The target is a PAS fold-4 domain-containing protein from Desulfohalobiaceae.

Target sequence: MDTAIDFETIVQKVAQVAIVLDAELTIVWANAKAAEVAGCDPVGQKCYAVYQDRQTPCEGCHTLETFATGKSIPNTSTVTEADGSQRFFDGFTTVVGRDADGTIRYVAEVAGEVPHL

Starting minibinder sequence: SFEELAERAYQYYLEIKSAGDFTDEEIDRALEMGEKVMEEGADKMNPDNPKDLFMQILFKVMYFEFYRLRQ

The predicted pose of the binder on its target:
């Protein structure tokens, strides 16, 4: 049976957080899990603001490291919800888009929720 | 073709995931297929082409799931 695979629909429904960021750390795309974790539509917002309640990028930001090096970087993170509870994530930041001259335009963060100790 | 490779790799992923168990050989094969898709897709990157973007995200998700099983 020849069935075309709709990759967009699949990534929208995976259990992992998937967001795409530009070099200013603005989220330009997010899947359903990413929106659930944020508690809102995170597109158009800064990742550090929507997920970490910060006004500036996190120290040692792995997304910025991927922009600088082109390398995929393992990343762990904690998201604190409004009631003070914490959710823990383990994943990667990785290049997903370049301009024609090779300049990195988009980095994705893909992360699965994990239990804490 | 690249599209056929990506579709076969995804179907393999569904087959082993639906079985519920992963042997070491299945994990290694999934990682190998994912790396191959990502290598062959590198020259097809186009930030304005949504299908390429979504394929890359899917295979990085798949790779991450199997990579963690090796940790």
């Amino acid at each position: 049976m020849d069935t075309a695979i709709d990759f967009e629909t699949i990534v929208q429904k995976v259990a992992q957080v998937a967001i795409v960021l530009d070099a200013e750390l603005t989220i330009v795309w997010a899947n359903a899990k990413a929106a659930e974790v944020a508690g809102c539509d995170p597109v158009g917002q800064k990742c550090y603001a929507v997920y970490q309640d910060r006004q500036t990028p996190c120290e040692g930001c792995h997304t910025l490291e991927t922009f600088a090096t082109g390398k995929s970087i393992p990343n762990t993170s904690t998201v604190t919800e409004a009631d003070g509870s914490q959710r823990f994530f383990d994943g990667f930041t990785t290049v997903v888009g370049r301009d024609a001259d090779g300049t990195i335009r988009y980095v994705a963060e893909v992360a699965g929720e994990v239990p804490h100790l | 073709s690249f599209e056929e490779l990506a579709e076969r790799a995804y179907q393999y992923y569904l087959e082993i995931k639906s079985a519920g168990d992963f042997t070491d050989e299945e994990i290694d094969r999934a990682l190998e297929m994912g790396e191959k898709v990502m290598e062959e897709g590198a020259d097809k990157m186009n930030p304005d082409n949504p299908k390429d973007l979504f394929m890359q995200i899917l295979f990085k998700v798949m790779y991450f799931e199997f990579y963690r099983l090796r940790q």

All structures here are computed, so every effect on binding is a prediction rather than a measurement.

## Mutant 1

With E7I/M55F/V61A, the modelled interface deteriorates relative to the reference, meaning the best design so far, here the starting sequence. The binder loses a charge on helix 1, while helix 3 gains an aromatic ring and has a valine shortened. Neither design docks convincingly, so contacts cannot explain the difference. The mutations are discarded.

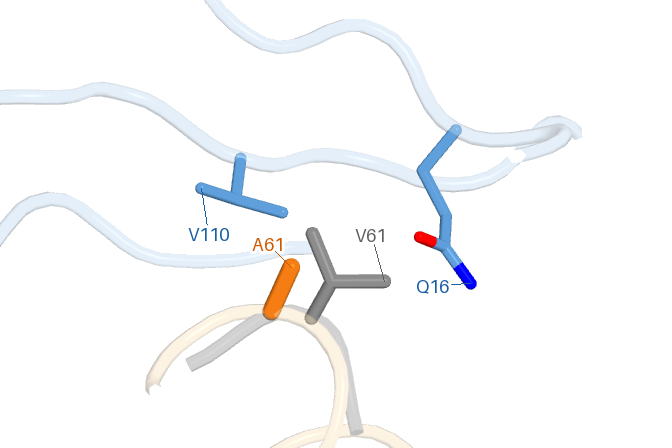
Binder mutation V61A near target Q16 and V110, with the old side chain in gray, the new one in orange and target residues in blue. Here and below, any dashes link polar atoms that lie close in one sampled model; the text counts only contacts that most of the models share.

## Mutant 2

Y10Q/L53V/Q56L also makes the modelled interface deteriorate. A polar amide replaces a ring on binder helix 1, and on helix 3 a leucine shrinks while a glutamine becomes hydrophobic. The binder's placement remains uncertain, leaving the cause open. The starting sequence stays the reference.

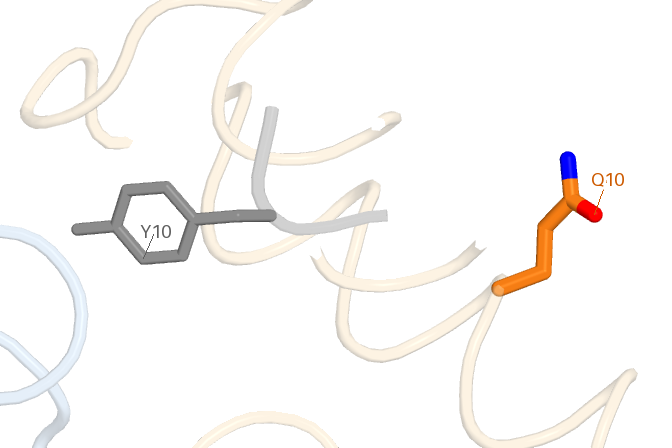
Binder mutation Y10Q, with the old binder overlaid on the new pose and no target residue near enough to draw.

## Mutant 3

The next mutant carries P47D/L58K/Y67V, and its modelled interface deteriorates. Charges replace a loop proline and a helix 3 leucine of the binder, and a tyrosine near the end of that helix becomes valine. Losing nonpolar surface may hurt, but there is no reliable complex in which to check this. The set is dropped.

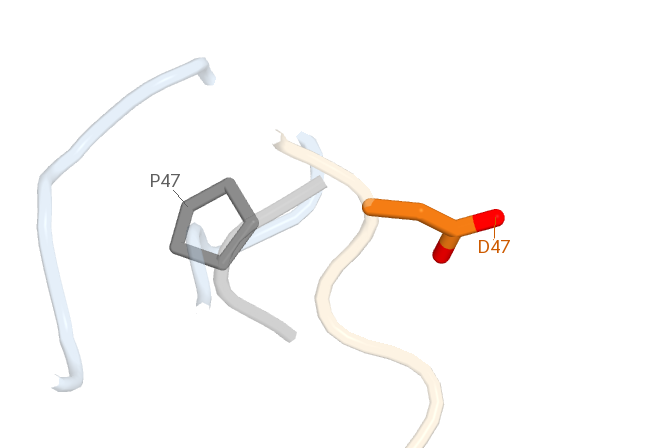
Binder mutation P47D, with the old binder superimposed on the new pose and no target residue within drawing range.

## Mutant 4

The combination I57S/F59V/F64D causes the modelled interface to deteriorate and is not kept. All three mutations remove hydrophobic bulk from binder helix 3. This hints that the helix needs its nonpolar side chains, for folding or for docking, although neither design settles on the target well enough to tell.

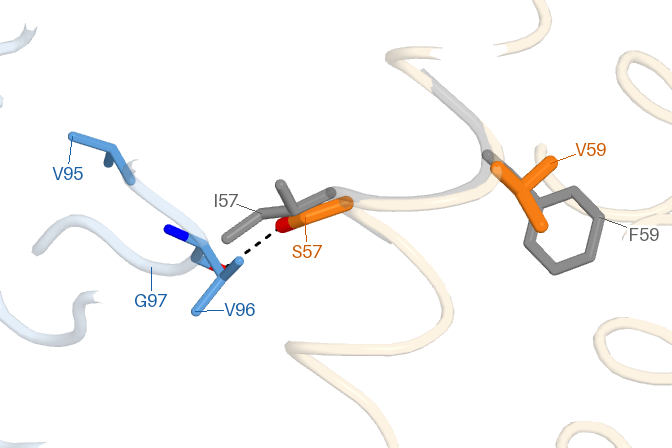
Binder mutations I57S and F59V with target V95, V96 and G97, the old binder overlaid on the new pose.

## Mutant 5

Y10W/F54Y/M55L leaves the modelled interface essentially unchanged. These are fairly conservative exchanges: binder positions 10 and 54 stay aromatic, and position 55 stays hydrophobic. No dependable binding mode emerges, and the starting sequence remains the reference.

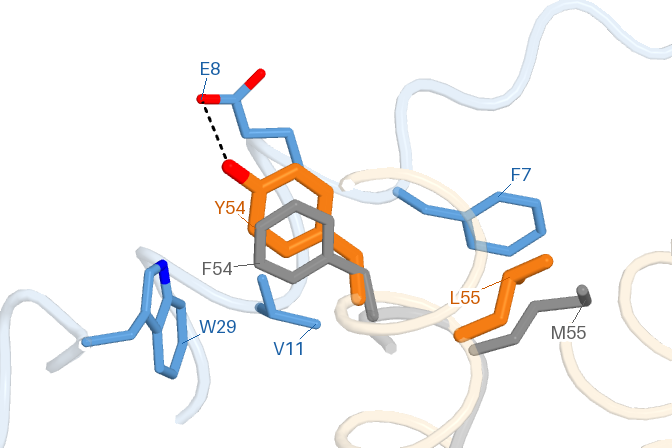
Binder mutations F54Y and M55L with target F7, E8, V11 and W29.

## Mutant 6

With Y10A alone, the modelled interface improves. The binder now adopts a well-defined position, in which A10 on helix 1 rests against target I5 and F7. Helix 3 lies along neighbouring hydrophobic surface, with binder L58 against target F7, I10 and V11, and binder V61 against target V14 and V110.

A plausible reading is that tyrosine is too large for this spot, whereas a methyl group lets the nonpolar surfaces meet. Glutamine and tryptophan, both larger than alanine, give no settled complex in mutants 2 and 5, although other mutations accompany them. Y10A becomes the reference.

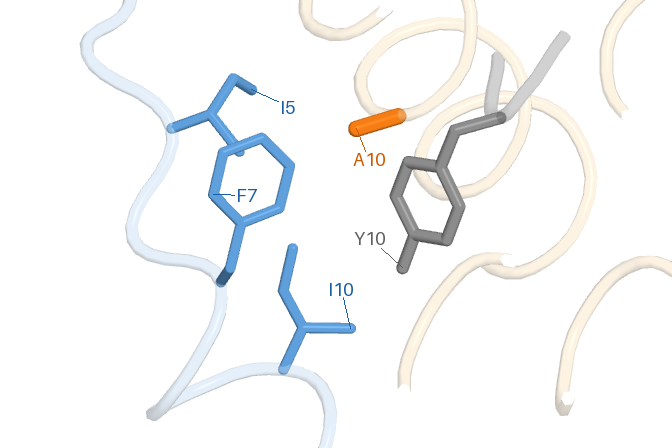
Binder mutation Y10A beside target I5, F7 and I10.

## Mutant 7

When A10D/L58M/V61R is introduced, the modelled interface deteriorates sharply. In the reference, all three binder positions meet hydrophobic side chains, among them target F7, I10 and V110. The mutant has no clear docking position. Burying aspartate or arginine against such a surface would mean stripping water from a charge with little compensation, a likely cause, though the mutations cannot be separated. Y10A stays the reference.

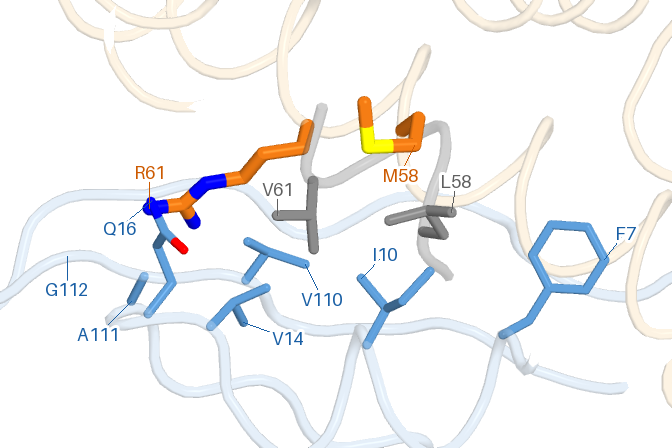
Binder mutations V61R and L58M, overlaid on the earlier design's pose, near target F7, I10, V14, Q16 and V110.

## Mutant 8

K60D reverses a charge on binder helix 3, and the modelled interface deteriorates. The reference lysine lies against target T94 and hydrogen bonds to it; with aspartate, the binder's placement becomes uncertain. The shorter, acidic side chain probably cannot reproduce lysine's reach, and it is also less favourable in a helix. K60 is retained.

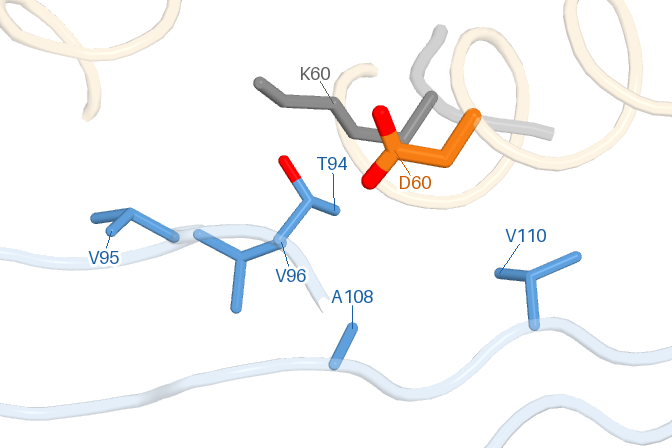
Binder mutation K60D with target T94, V95, V96, A108 and V110.

## Mutant 9

After L14G, the modelled interface deteriorates. Binder L14, one turn along helix 1 from A10, contacts target I10 in the reference, and the mutant no longer docks reliably. Glycine removes the hydrophobic side chain and makes the backbone more flexible, either of which could account for the loss. The leucine stays.

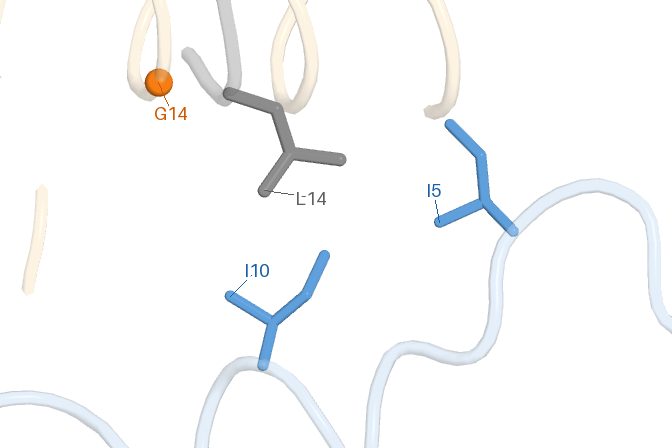
Binder mutation L14G beside target I5 and I10.

## Mutant 10

D48R, in a binder loop, makes the modelled interface deteriorate. The original aspartate forms a salt bridge with target R105. Arginine finds another partner in target D99, but it also lies against R105, bringing like charges together. Elsewhere, binder A10 loses contact with target F7. The new salt bridge apparently fails to offset these costs, which shows why a charge should be judged against all its neighbours. D48 is kept.

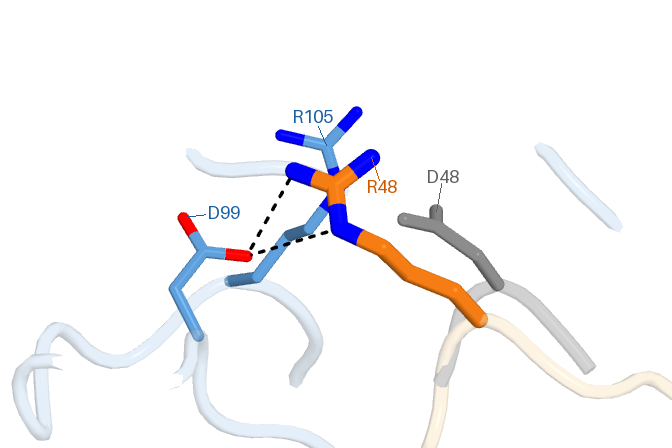
Binder mutation D48R with target D99 and R105.

## Mutant 11

P47D/K51L/E65Q produces a large deterioration in the modelled interface. In the reference, binder loop residue P47 nestles against target G97, R98, R105 and Y106. On binder helix 3, K51 leans on target F7, while E65 only grazes target Q16. The mutant loses its defined position and is rejected. Removing the rigid, well-packed proline is a reasonable suspect, but here, as in mutant 3, P47D is not tested alone.

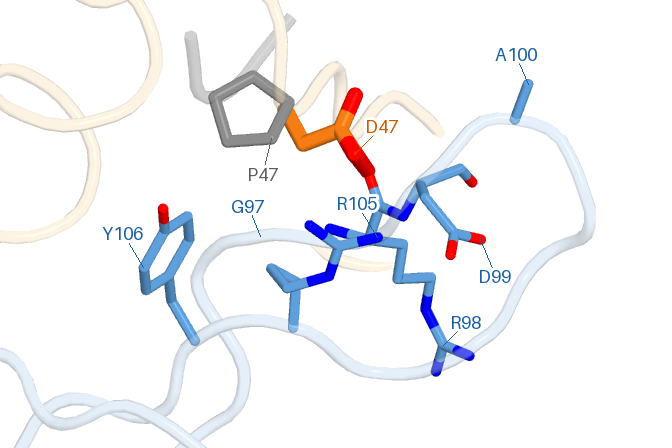
Binder mutation P47D among target G97, R98, D99, A100, R105 and Y106.

## Mutant 12

With V61P, the modelled interface deteriorates severely. Binder V61 sits within helix 3 and touches target V14 and V110, whereas the mutant yields no credible complex. Proline lacks the backbone hydrogen needed for helical hydrogen bonding and probably distorts this part of the binding surface. Alanine and arginine here also belong to unfavourable mutants, consistent with a need for hydrophobic bulk on an intact helix. The valine remains.

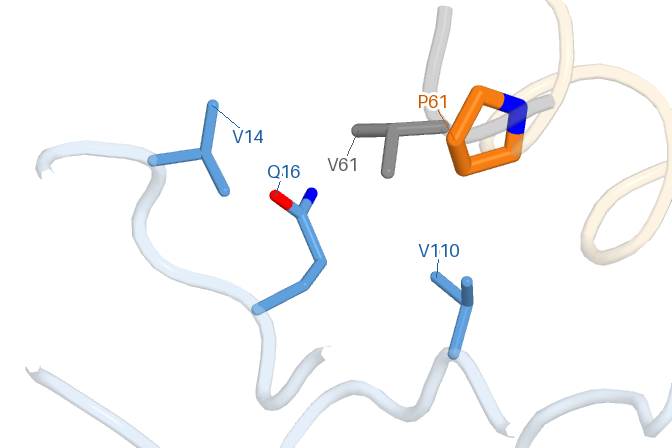
Binder mutation V61P, superimposed on the earlier design's pose, with target V14, Q16 and V110.

## Mutant 13

E65H makes no appreciable difference to the modelled interface. Where the glutamate on binder helix 3 only brushes target Q16, histidine hydrogen bonds to it. Binder V61 also gains contact with that glutamine, while binder P47 loses contact with target G97. The gains and losses may cancel, or the new bond may be worth little more than one to water. The reference is unchanged.

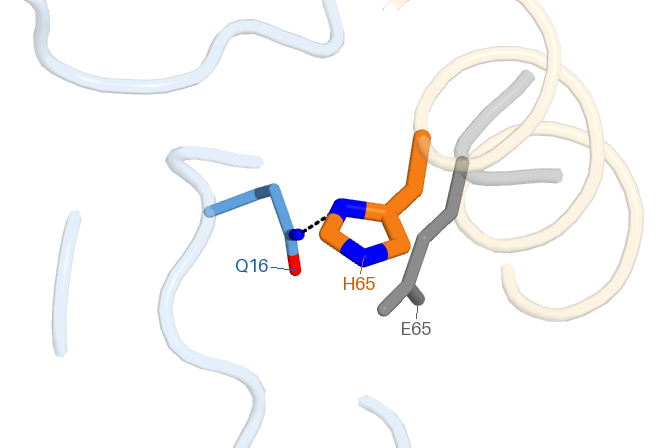
Binder mutation E65H next to target Q16.

## Mutant 14

On making Q11S, the modelled interface holds about steady. Binder Q11 on helix 1 rests against target I5, which the shorter serine scarcely reaches. Meanwhile, binder E65 gains a hydrogen bond to target Q16. The packing at binder position 11 appears to be minor or easily compensated, and the mutation is not carried forward.

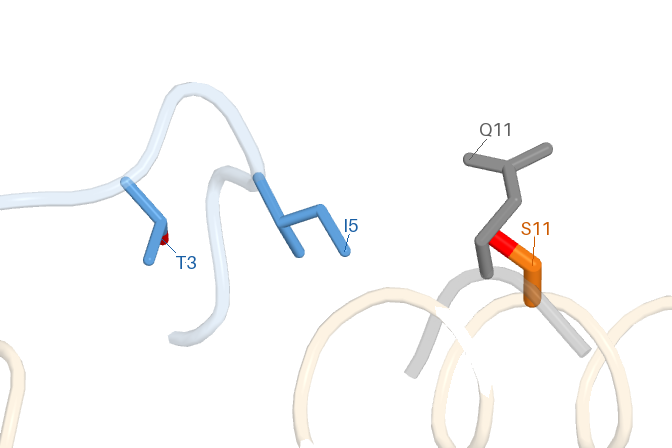
Binder mutation Q11S near target T3 and I5.

## Mutant 15

Q11M likewise leaves the modelled interface much as it is. Methionine preserves the contact with target I5, and binder E65 again hydrogen bonds to target Q16. However, binder A10 parts from target I5, and binder P47 from target R105. Since a small polar residue and a longer hydrophobic one perform alike, binder position 11 seems tolerant. The reference keeps its glutamine.

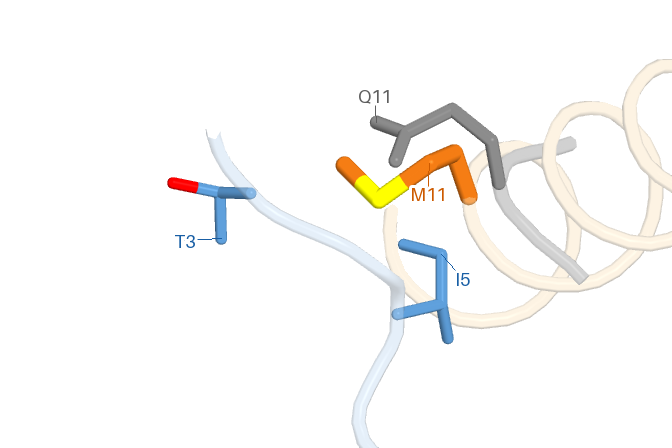
Binder mutation Q11M near target T3 and I5.

## Mutant 16

With E3Q/K17R/F59V, the modelled interface improves greatly. The new side chains themselves explain little. Binder position 3 on helix 1 has no persistent target contact before or after, and loop residue R17 only skims target I10. On binder helix 3, replacing F59 with valine actually removes a contact with target F7.

The main new contacts arise elsewhere: binder M38 meets target F92, and A42 on binder helix 2 meets target V95 and V96. At the same time, binder A10 releases target I5, and binder P47 releases target R98 and R105. This suggests that the binder shifts to bring helix 2 against the target's strands. No single mutation can take the credit, since none is tested alone, and F59V also occurs in the unfavourable mutant 4. All three join Y10A in the new reference.

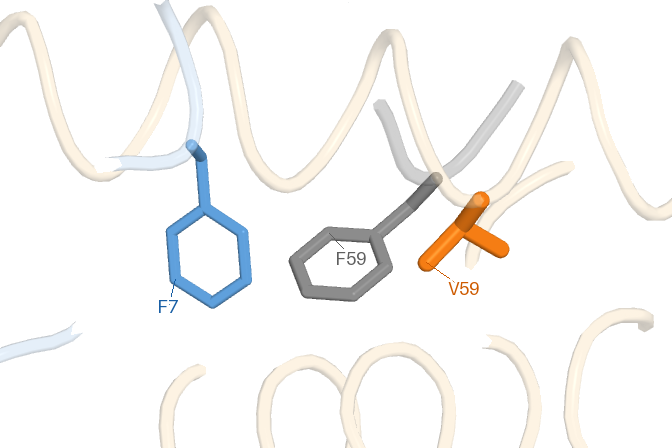
Binder mutation F59V with target F7.

## Mutant 17

L58Q causes the modelled interface to deteriorate steeply. Binder L58 on helix 3 fits against F7, I10 and V11 of the target helix, and with glutamine the docking becomes unreliable. The two side chains are similar in size, so polarity is the likelier problem: an amide finds no hydrogen bonding partner among these nonpolar side chains. The outcome of mutant 3, which includes L58K, is compatible with this view. L58 is retained.

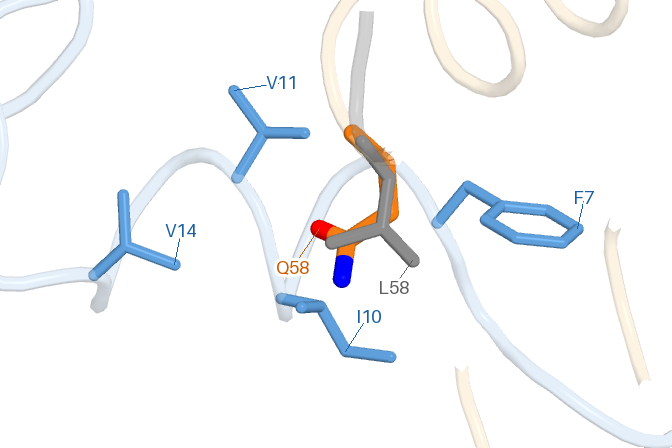
Binder mutation L58Q with target F7, I10, V11 and V14.

## Mutant 18

When Q56Y is made, the modelled interface deteriorates greatly. Q56 on binder helix 3 both touches target V96 and hydrogen bonds to its backbone; tyrosine keeps only the packing. Binder M38 loses target F92, and binder A42 loses target V95 and V96. New contacts from binder M45 to target V96 and from binder K60 to target T94, including a hydrogen bond, do not make up the difference. Glutamine probably anchors the binder to the strand at a spacing that the bulkier ring cannot preserve. The mutation is discarded.

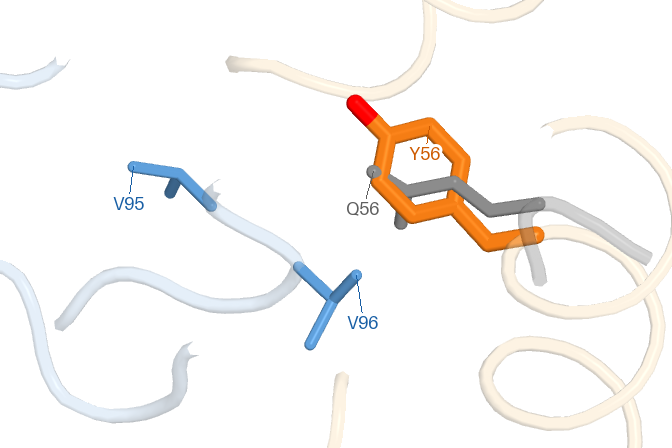
Binder mutation Q56Y beside target V95 and V96.

## Mutant 19

E65T improves the modelled interface. In the current reference, E65 on binder helix 3 already hydrogen bonds to target Q16, and threonine does the same, so the contacts do not explain the gain. A short, neutral side chain may make the bond at a lower cost in lost motion and hydration. Removing the charge is not necessarily enough: on the earlier reference, histidine changes little, and glutamine belongs to a strongly unfavourable triple mutant. E65T is carried forward.

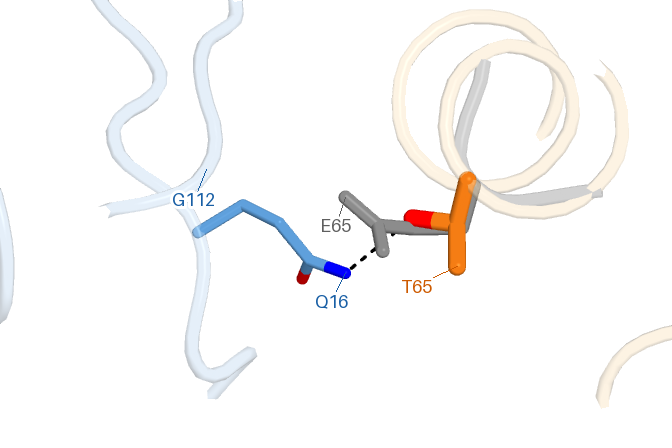
Binder mutation E65T with target Q16 and G112.

## The resulting design

The best design overall is E3Q/Y10A/K17R/F59V/E65T. Its modelled interface is confidently placed and greatly improved over that of the starting sequence.

Final sequence: SFQELAERAAQYYLEIRSAGDFTDEEIDRALEMGEKVMEEGADKMNPDNPKDLFMQILVKVMYFTFYRLRQ

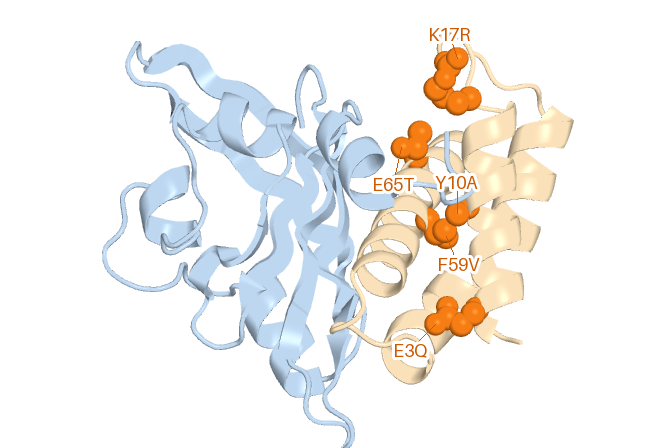
The whole final complex, with the target in pale blue, the binder in pale orange and side chains that differ from the start as orange spheres.

The predictions favour a binder that covers the target's hydrophobic patch at I5, F7, I10 and V11 with nonpolar side chains. Single mutations support a small alanine at binder position 10 and leucines at 14 and 58. Binder F54, M55 and I57 add to this packing, and V61 extends it to target V110.

Along the target's strands, the models favour glutamine at binder position 56, bonded to the backbone of target V96, and lysine at 60, which in the final design bonds to the backbone of target V95. Binder A42 lies against these same valines, and binder F64 and Y67 meet target F92. In the binder's loop, P47 rests on target G97 and Y106, and an acidic D48 is preferred opposite target R105. Threonine at binder position 65 suits target Q16. Salt bridges from binder D43 to target R98 and from binder R68 to target D90 also appear, though no mutant tests them.

The predictions argue against polar or charged residues facing the hydrophobic patch, glycine at binder position 14, proline at 61, tyrosine at 10 or 56, and charge reversal at 48 or 60.